# Side-chain edits in a minibinder against KmtR

The target was the HTH-type transcriptional regulator KmtR from an unclassified Streptomyces.

Target sequence: MFALLADSTRLHLLWLLAQEEADVGTLSELCAASRTGVSQHLAKLRLAGLVDTRREGRHVVYRLTDGHLRRLVIEALSHADHRVTGAAAHD

Starting minibinder: MSALEEILKPLIPKAKEYLEYVKEELKKKGDDDDEDAEKLEFKKEFLEEFIKDLEKILEAEKSS

The two are predicted to dock like this:
Amino acid sequence: MFALLADSTRLHLLWLLAQEEADVGTLSELCAASRTGVSQHLAKLRLAGLVDTRREGRHVVYRLTDGHLRRLVIEALSHADHRVTGAAAHD
Amino acid sequence: MSALEEILKPLIPKAKEYLEYVKEELKKKGDDDDEDAEKLEFKKEFLEEFIKDLEKILEAEKSS
């Protein structure tokens, strides 16, 4: 499932941040995307008030703070996960 | 239908709904230039770009 999101770094980032806060290095690694690209997306999210940051030692940790965006991402992922795993379920 | 289509199909309408909500909130703010109004404007721009991106990906999935 995560590999299928490689065509949309924005969607992949939102998916990861909806689940757990993370720094740029972790997000870049998990998205299989450049740190520059991830940083650019995060900057846009921060300008929009969709994420905030806090310092944790030497790292800046990003957190998805917008409740509406977080909810819609989680619902879409939950729906797709049910379809992928639930496709084996009988009716 | 691919797993990506399964994610995008419900996500796009929800994102559009949120965009409409943001547009409504901006109308209530009028020409206010406070920090909340600026963030709402950037949020609107983000959602517009995000929806465009998702629609392009969905169309590519359907066409492939």

All structures and changes in binding described here were predicted by computation, and none was confirmed by measurement.

## 1. Glu6Thr and Phe50Leu

When Glu6Thr and Phe50Leu were applied to the starting design, predicted binding stayed about level. In the binder's first helix, Glu6 had formed a salt bridge with target Arg83, whereas threonine found no lasting partner. In the second helix, Phe50 had rested against target Leu11 and Leu14, while leucine only grazed target Arg10 and Leu11. Neither original side chain seemed essential, but the starting design remained the running best.

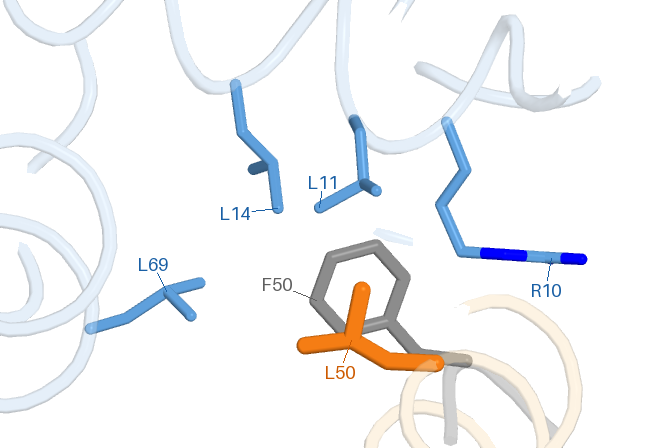
Phe50Leu near target Arg10, Leu11, Leu14 and Leu69, with the old side chain gray, the new one orange and target residues blue. In every panel, a dashed line is a polar contact in that particular model; the text counts only contacts that most of the models share.

## 2. Lys43Glu and Phe46Pro

Due to Lys43Glu and Phe46Pro, the predicted interaction was severely undermined, and the candidate could not be placed reliably. Lys43 had lain against target Leu50 and paired with Asp66, while Phe46 had covered target Arg10, Leu14, Leu45 and Leu50. Glutamate would put like charges together, and proline would remove a broad hydrophobic surface while straining the second helix. Either could explain the loss.

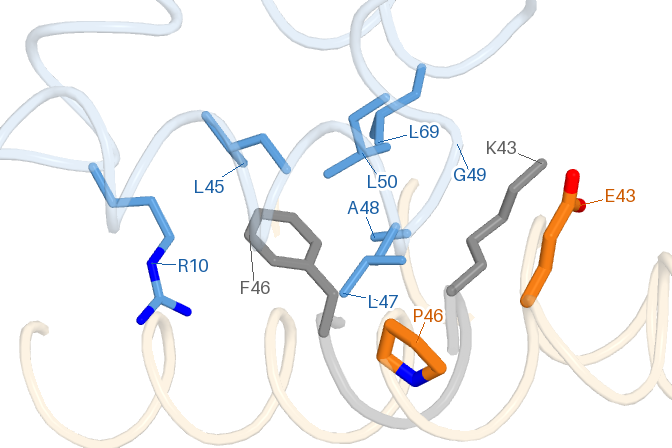
Phe46Pro and Lys43Glu beside target Arg10, Leu45, Leu47, Ala48, Gly49, Leu50 and Leu69.

## 3. Ala3Leu and Tyr18Asp

With Ala3Leu and Tyr18Asp in place, the binder was expected to bind far worse, and its position became uncertain. Ala3 had only brushed target Ala80. Tyr18, further along the first helix, had hydrogen-bonded to target Asp66 and nestled against that residue, His68 and Leu72. Exchanging its ring for a short acid near another acid was the likelier cause, although the edits were not separated.

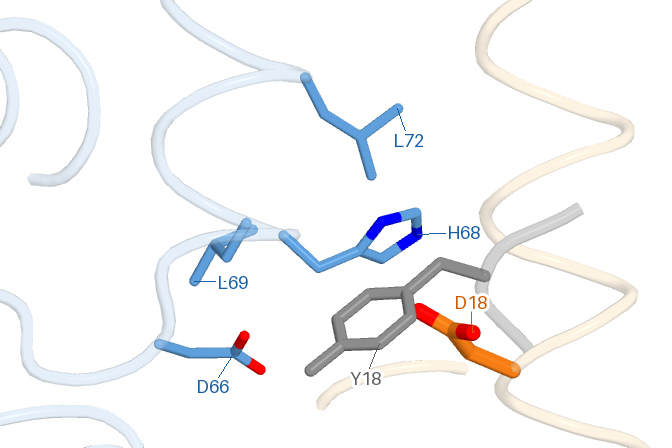
Tyr18Asp with target Asp66, His68, Leu69 and Leu72.

## 4. Tyr21Asn and Phe50Val

Applying Tyr21Asn and Phe50Val left modelled binding essentially flat, and the running best was unchanged. Tyr21 had made no stable contact, and asparagine just reached target His68. Valine at position 50 gave up target Leu14 but sat against target Arg10 and Leu11, while binder Ile57 picked up target Leu4. As in the first candidate, a smaller hydrophobic residue appeared sufficient at position 50.

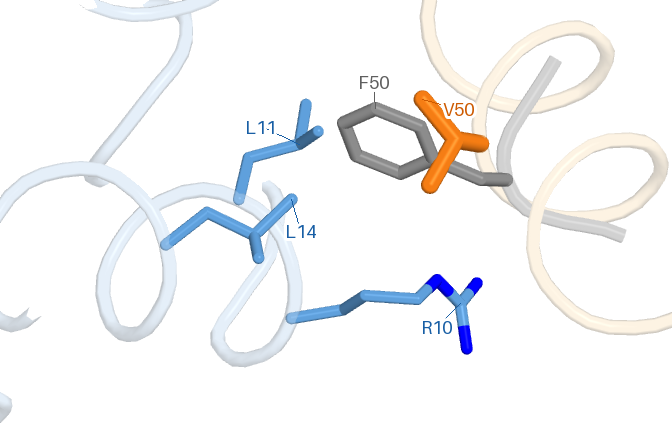
Phe50Val with target Arg10, Leu11 and Leu14.

## 5. Pro10Lys and Lys43Glu

Owing to Pro10Lys and Lys43Glu, the computed interaction was greatly weakened, with no dependable binding mode. Pro10, in the first helix, had rested on target Ala76. Lys43Glu had now featured in two heavy losses, suggesting that target Asp66 needed a positive partner, though the lysine at position 10 might also have contributed.

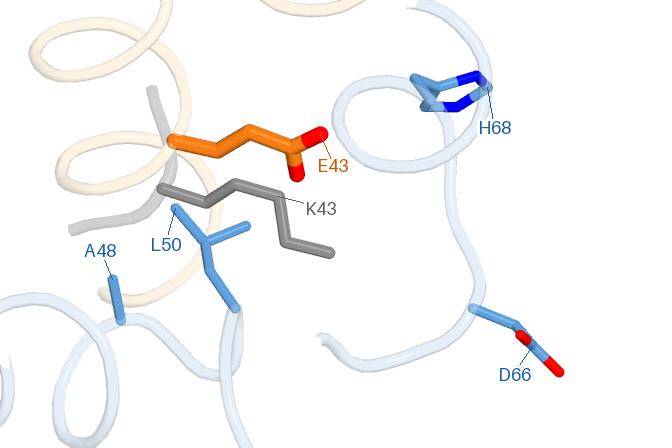
Lys43Glu near target Ala48, Leu50, Asp66 and His68.

## 6. Lys14Phe and Asp53Tyr

Carrying Lys14Phe and Asp53Tyr, the candidate was predicted to bind much more weakly and had no well-defined placement. Binder Lys14 had lain along target Leu72 and formed a salt bridge with Glu75. Asp53, in the second helix, had hydrogen-bonded to target Ser8 and paired with target Arg10. Both charges gave way to bulky rings, so crowding or lost pairing could have been responsible.

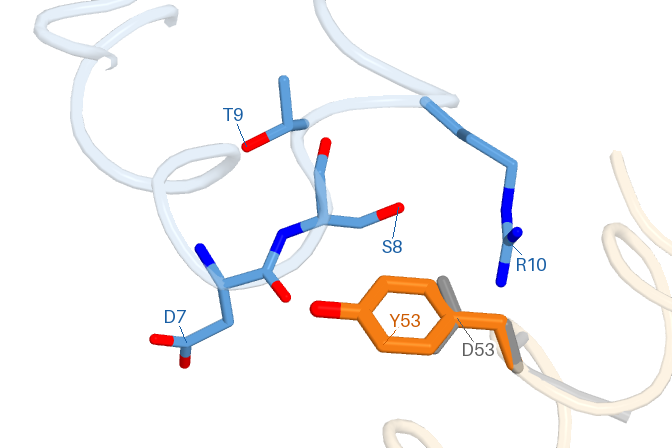
Asp53Tyr laid onto the earlier design's pose, with target Asp7, Ser8, Thr9 and Arg10.

## 7. Glu6Gln and Glu49Trp

When Glu6Gln and Glu49Trp were introduced, predicted binding went down. Gln6 still leaned on target Arg83 but could not form the salt bridge. Trp49 spread over target Arg10, His41 and Lys44, replacing the ion pair between Glu49 and that arginine. Because the Arg83 bridge had been dispensable in the first candidate, the decline more probably came from position 49, where added surface seemed a poor substitute for charge.

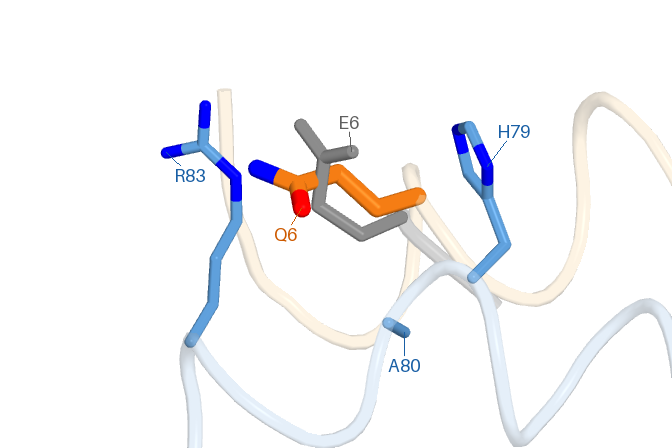
Glu6Gln with target His79, Ala80 and Arg83.

## 8. Phe42Ala and Ile57Leu

Due to Phe42Ala and Ile57Leu, the modelled interaction was reinforced, and this candidate became the running best. Ala42 met the same target residues as the phenylalanine, Leu47 and Ala48, so a methyl group apparently sufficed there. Further along the second helix, position 57 exchanged a faint contact with target Asp7 for one with target Leu11. The contacts did not clearly explain the gain or assign it to either edit.

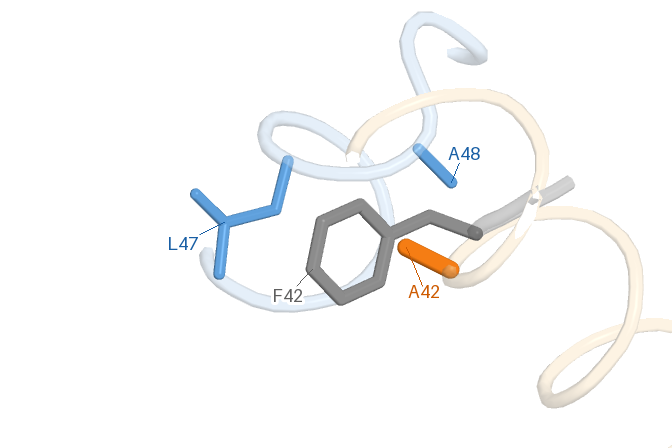
Phe42Ala against target Leu47 and Ala48.

## 9. Ile7Gly and Leu8Tyr

With Ile7Gly and Leu8Tyr added to the new running best, the binder was expected to bind less well. Ile7 had fitted against target Trp15 and Ala80, whereas glycine scarcely reached Ala76. Tyr8 lost the light contact that leucine had made with target Leu11. The binder shifted, bringing Phe46 and Phe50 onto target Leu69 and Asp53 onto target Leu11. These contacts probably failed to compensate for the missing isoleucine.

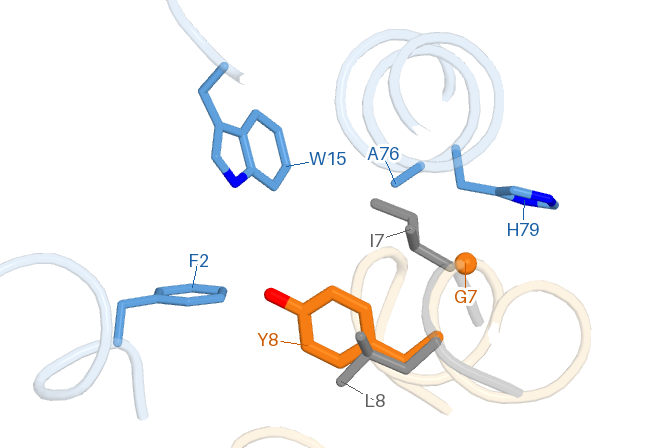
Ile7Gly and Leu8Tyr, with the old binder laid onto the new pose, near target Phe2, Trp15, Ala76 and His79.

## 10. Tyr18His and Glu49Met

Once Tyr18His and Glu49Met were applied, computed binding fell sharply and no trustworthy complex emerged. Tyr18 had been hydrogen-bonded to target Asp66 and in contact with His68, Leu69 and Leu72, a span that the shorter histidine might not cover. Methionine could not preserve the salt bridge from position 49 to target Arg10. Both positions had figured in earlier losses, and either could have mattered.

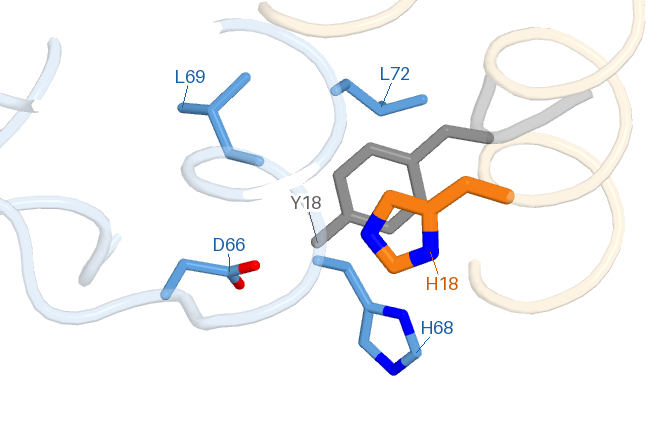
Tyr18His among target Asp66, His68, Leu69 and Leu72.

## 11. Glu49Asn and Asp53Thr

As a result of Glu49Asn and Asp53Thr, the predicted interaction was badly undermined, leaving the binder's location unresolved. The two acids, one helical turn apart, had both formed salt bridges with target Arg10. Their replacements were small and polar but neutral, which suggested that this site required negative charge and that polarity alone was not enough.

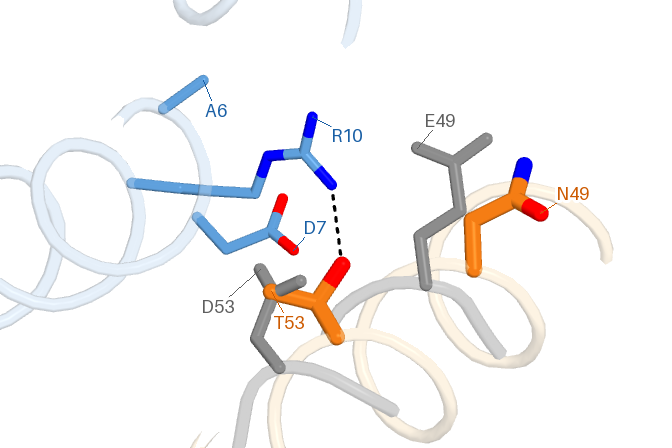
Asp53Thr and Glu49Asn near target Ala6, Asp7 and Arg10.

## 12. Phe50Leu and Asp53Trp

With Phe50Leu and Asp53Trp in place, the candidate was predicted to bind far worse and could not be docked with confidence. Phe50 had covered target Leu11 and Leu14, but leucine had been tolerated there in the first candidate. Suspicion therefore fell on Trp53, which put a large neutral ring where aspartate had paired with target Arg10.

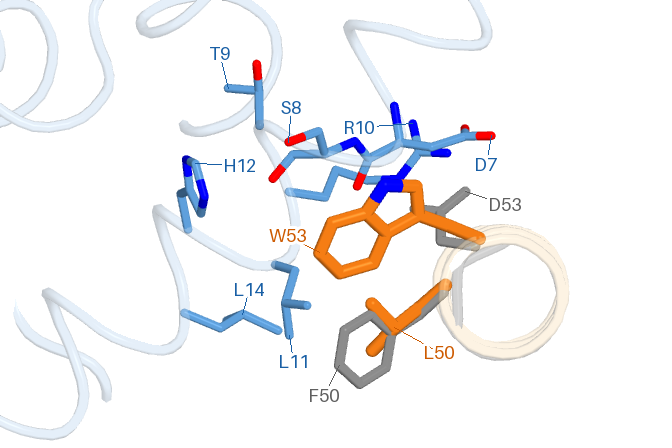
Asp53Trp and Phe50Leu laid onto the earlier design's pose, with target Asp7, Ser8, Thr9, Arg10, Leu11, His12 and Leu14.

## 13. Lys14Gly and Lys62Leu

When Lys14Gly and Lys62Leu were applied, predicted binding went up, and both edits entered the running best. Gly14 gave up the salt bridge to target Glu75 and only skimmed Leu72. Position 62 had no regular target contact before or after. Binder Pro10 settled onto target Ala76, while Phe46 left target Arg10. Removing the long lysine at position 14 may have let the first helix sit more comfortably, but the contacts offered no firm explanation.

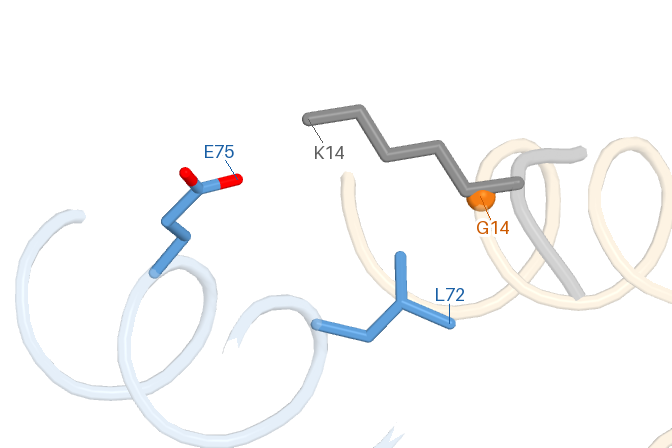
Lys14Gly with target Leu72 and Glu75.

## 14. Pro10Arg and Ala15Leu

Through Pro10Arg and Ala15Leu, the modelled interaction was strengthened, and the candidate took over as the running best. Binder Arg10 kept the proline's contacts with target Ala76 and His79. Leu15 lightly touched target Leu69 as well as Leu72, which alanine had just reached. Ile7 gained target Ala76 and Phe50 gained target Arg10, while Glu6 lost target Ala80. A more regular helix without proline, or the extra hydrophobic surface, could have helped. The result also made Lys43Glu the likelier cause of the fifth candidate's loss, since a long basic residue could evidently fit at position 10.

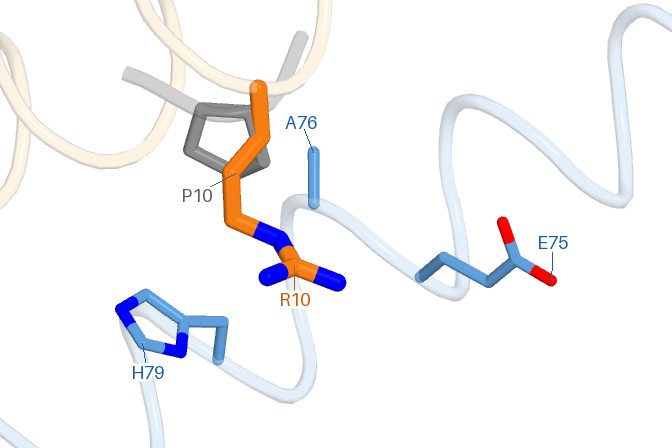
Pro10Arg near target Glu75, Ala76 and His79.

## 15. Leu4Met and Leu11Glu

Bearing Leu4Met and Leu11Glu, the binder was expected to bind much worse than the running best. Met4 made a marginal new contact with target Ala76. Binder Leu11 had sat on target Leu72 and Ala76, and glutamate retained only Leu72. The binder moved, so that Glu6 lost target Arg83, Ile7 traded target Ala80 for Glu75, and Phe46 regained target Arg10. Binder Arg10 also formed a salt bridge with target Glu75. The likely problem was the charge introduced onto a hydrophobic patch.

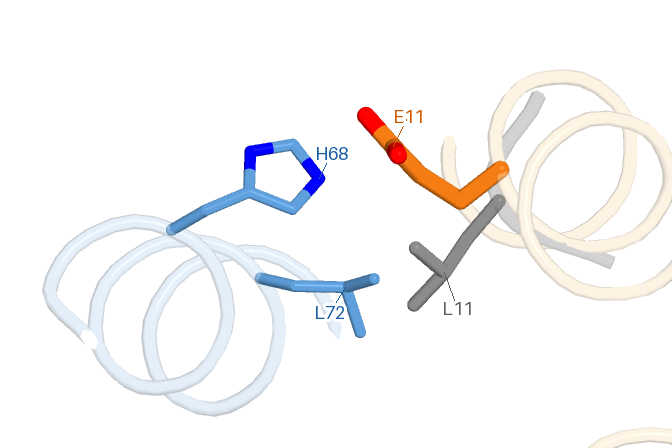
Leu11Glu, with the old binder laid onto the new pose, beside target His68 and Leu72.

## 16. Tyr18Asn and Lys39Val

Applying Tyr18Asn and Lys39Val lowered predicted binding substantially. Asn18 kept none of the tyrosine's contacts with target Asp66, His68 and Leu72. Val39 brushed target Leu47 and Ala48 much as lysine had, though it no longer reached Gly49. The binder was again displaced, with Leu4 meeting target His79 and Ala80, Ile7 moving from Ala80 to Glu75, and Glu6 parting from Arg83. Together with the aspartate and histidine variants, this pointed to Tyr18 as an anchor.

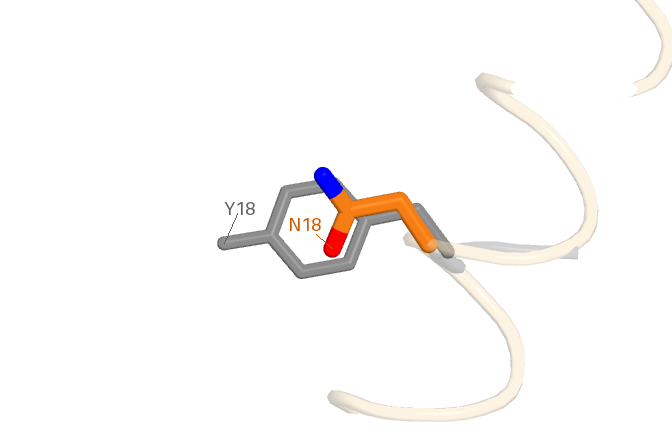
Tyr18Asn, with the old binder laid onto the new pose and no target residue close enough to be drawn.

## 17. Ile7Leu and Gly14Trp

Due to Ile7Leu and Gly14Trp, the computed interaction was strongly undermined, and no credible arrangement was found. Ile7 had fitted against target Ala76 and Ala80, and leucine would preserve its hydrophobicity while altering its shape. Tryptophan was the more drastic change, placing a large rigid ring where glycine had lain close to target Leu72. Crowding there was a reasonable, though unproven, explanation.

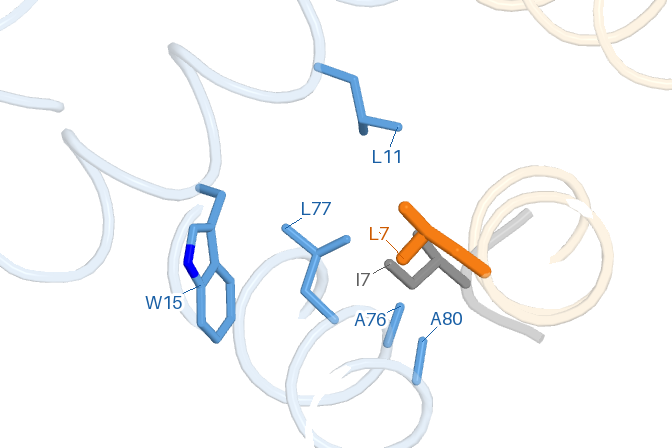
Ile7Leu with target Leu11, Trp15, Ala76, Leu77 and Ala80.

## 18. Ala3Ser and Gly14Tyr

With Ala3Ser and Gly14Tyr in place, the binder was predicted to bind far worse, and its orientation was left in doubt. Ala3 had only glancing contacts with target Ala80 and Val84, making serine a modest change. Every aromatic residue tried at position 14 had now accompanied a large loss, suggesting that the space beside target Leu72 admitted a flexible lysine or a glycine but not a ring.

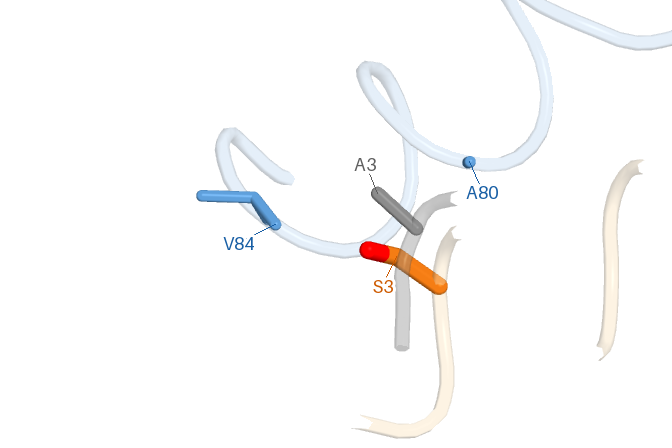
Ala3Ser beside target Ala80 and Val84.

## The final design and what the target favored

The best design overall was candidate 14, which carried Pro10Arg, Lys14Gly, Ala15Leu, Phe42Ala, Ile57Leu and Lys62Leu. It was predicted to bind far better than the starting design, and its interface was modelled with confidence.

Final sequence: MSALEEILKRLIPGLKEYLEYVKEELKKKGDDDDEDAEKLEAKKEFLEEFIKDLEKLLEAELSS

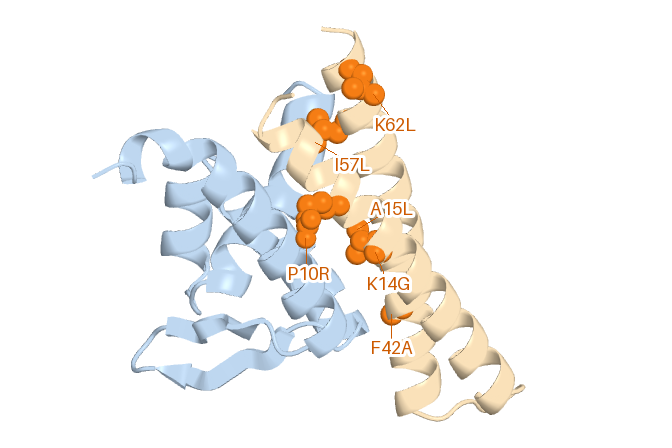
The whole final complex, with the target pale blue, the binder pale orange and the side chains that differ from the start as orange spheres.

Because edits came in pairs, preferences at single positions remained inferences. In the binder's first helix, the predictions favored hydrophobic Ile7 and Leu11 against target Leu72, Ala76 and Ala80, and Tyr18 to combine a hydrogen bond to target Asp66 with packing on His68 and Leu72. Arginine at position 10, glycine at 14 and leucine at 15 accompanied gains. Binder Glu6 paired with target Arg83 but appeared replaceable.

In the second helix, they favored acids at positions 49 and 53 for target Arg10, and positively charged Lys43 for target Asp66. Hydrophobic contact came from Phe46 on target Leu45 and Leu50, and from Phe50 and Leu54 around target Leu11. Alanine sufficed at position 42, and position 50 could accept smaller hydrophobic residues.

The predictions disfavored neutralizing the acids at 49 and 53, reversing the charge at 43, and shortening Tyr18. They also argued against glycine at position 7, an acid at 11, an aromatic ring at 14 and proline at 46.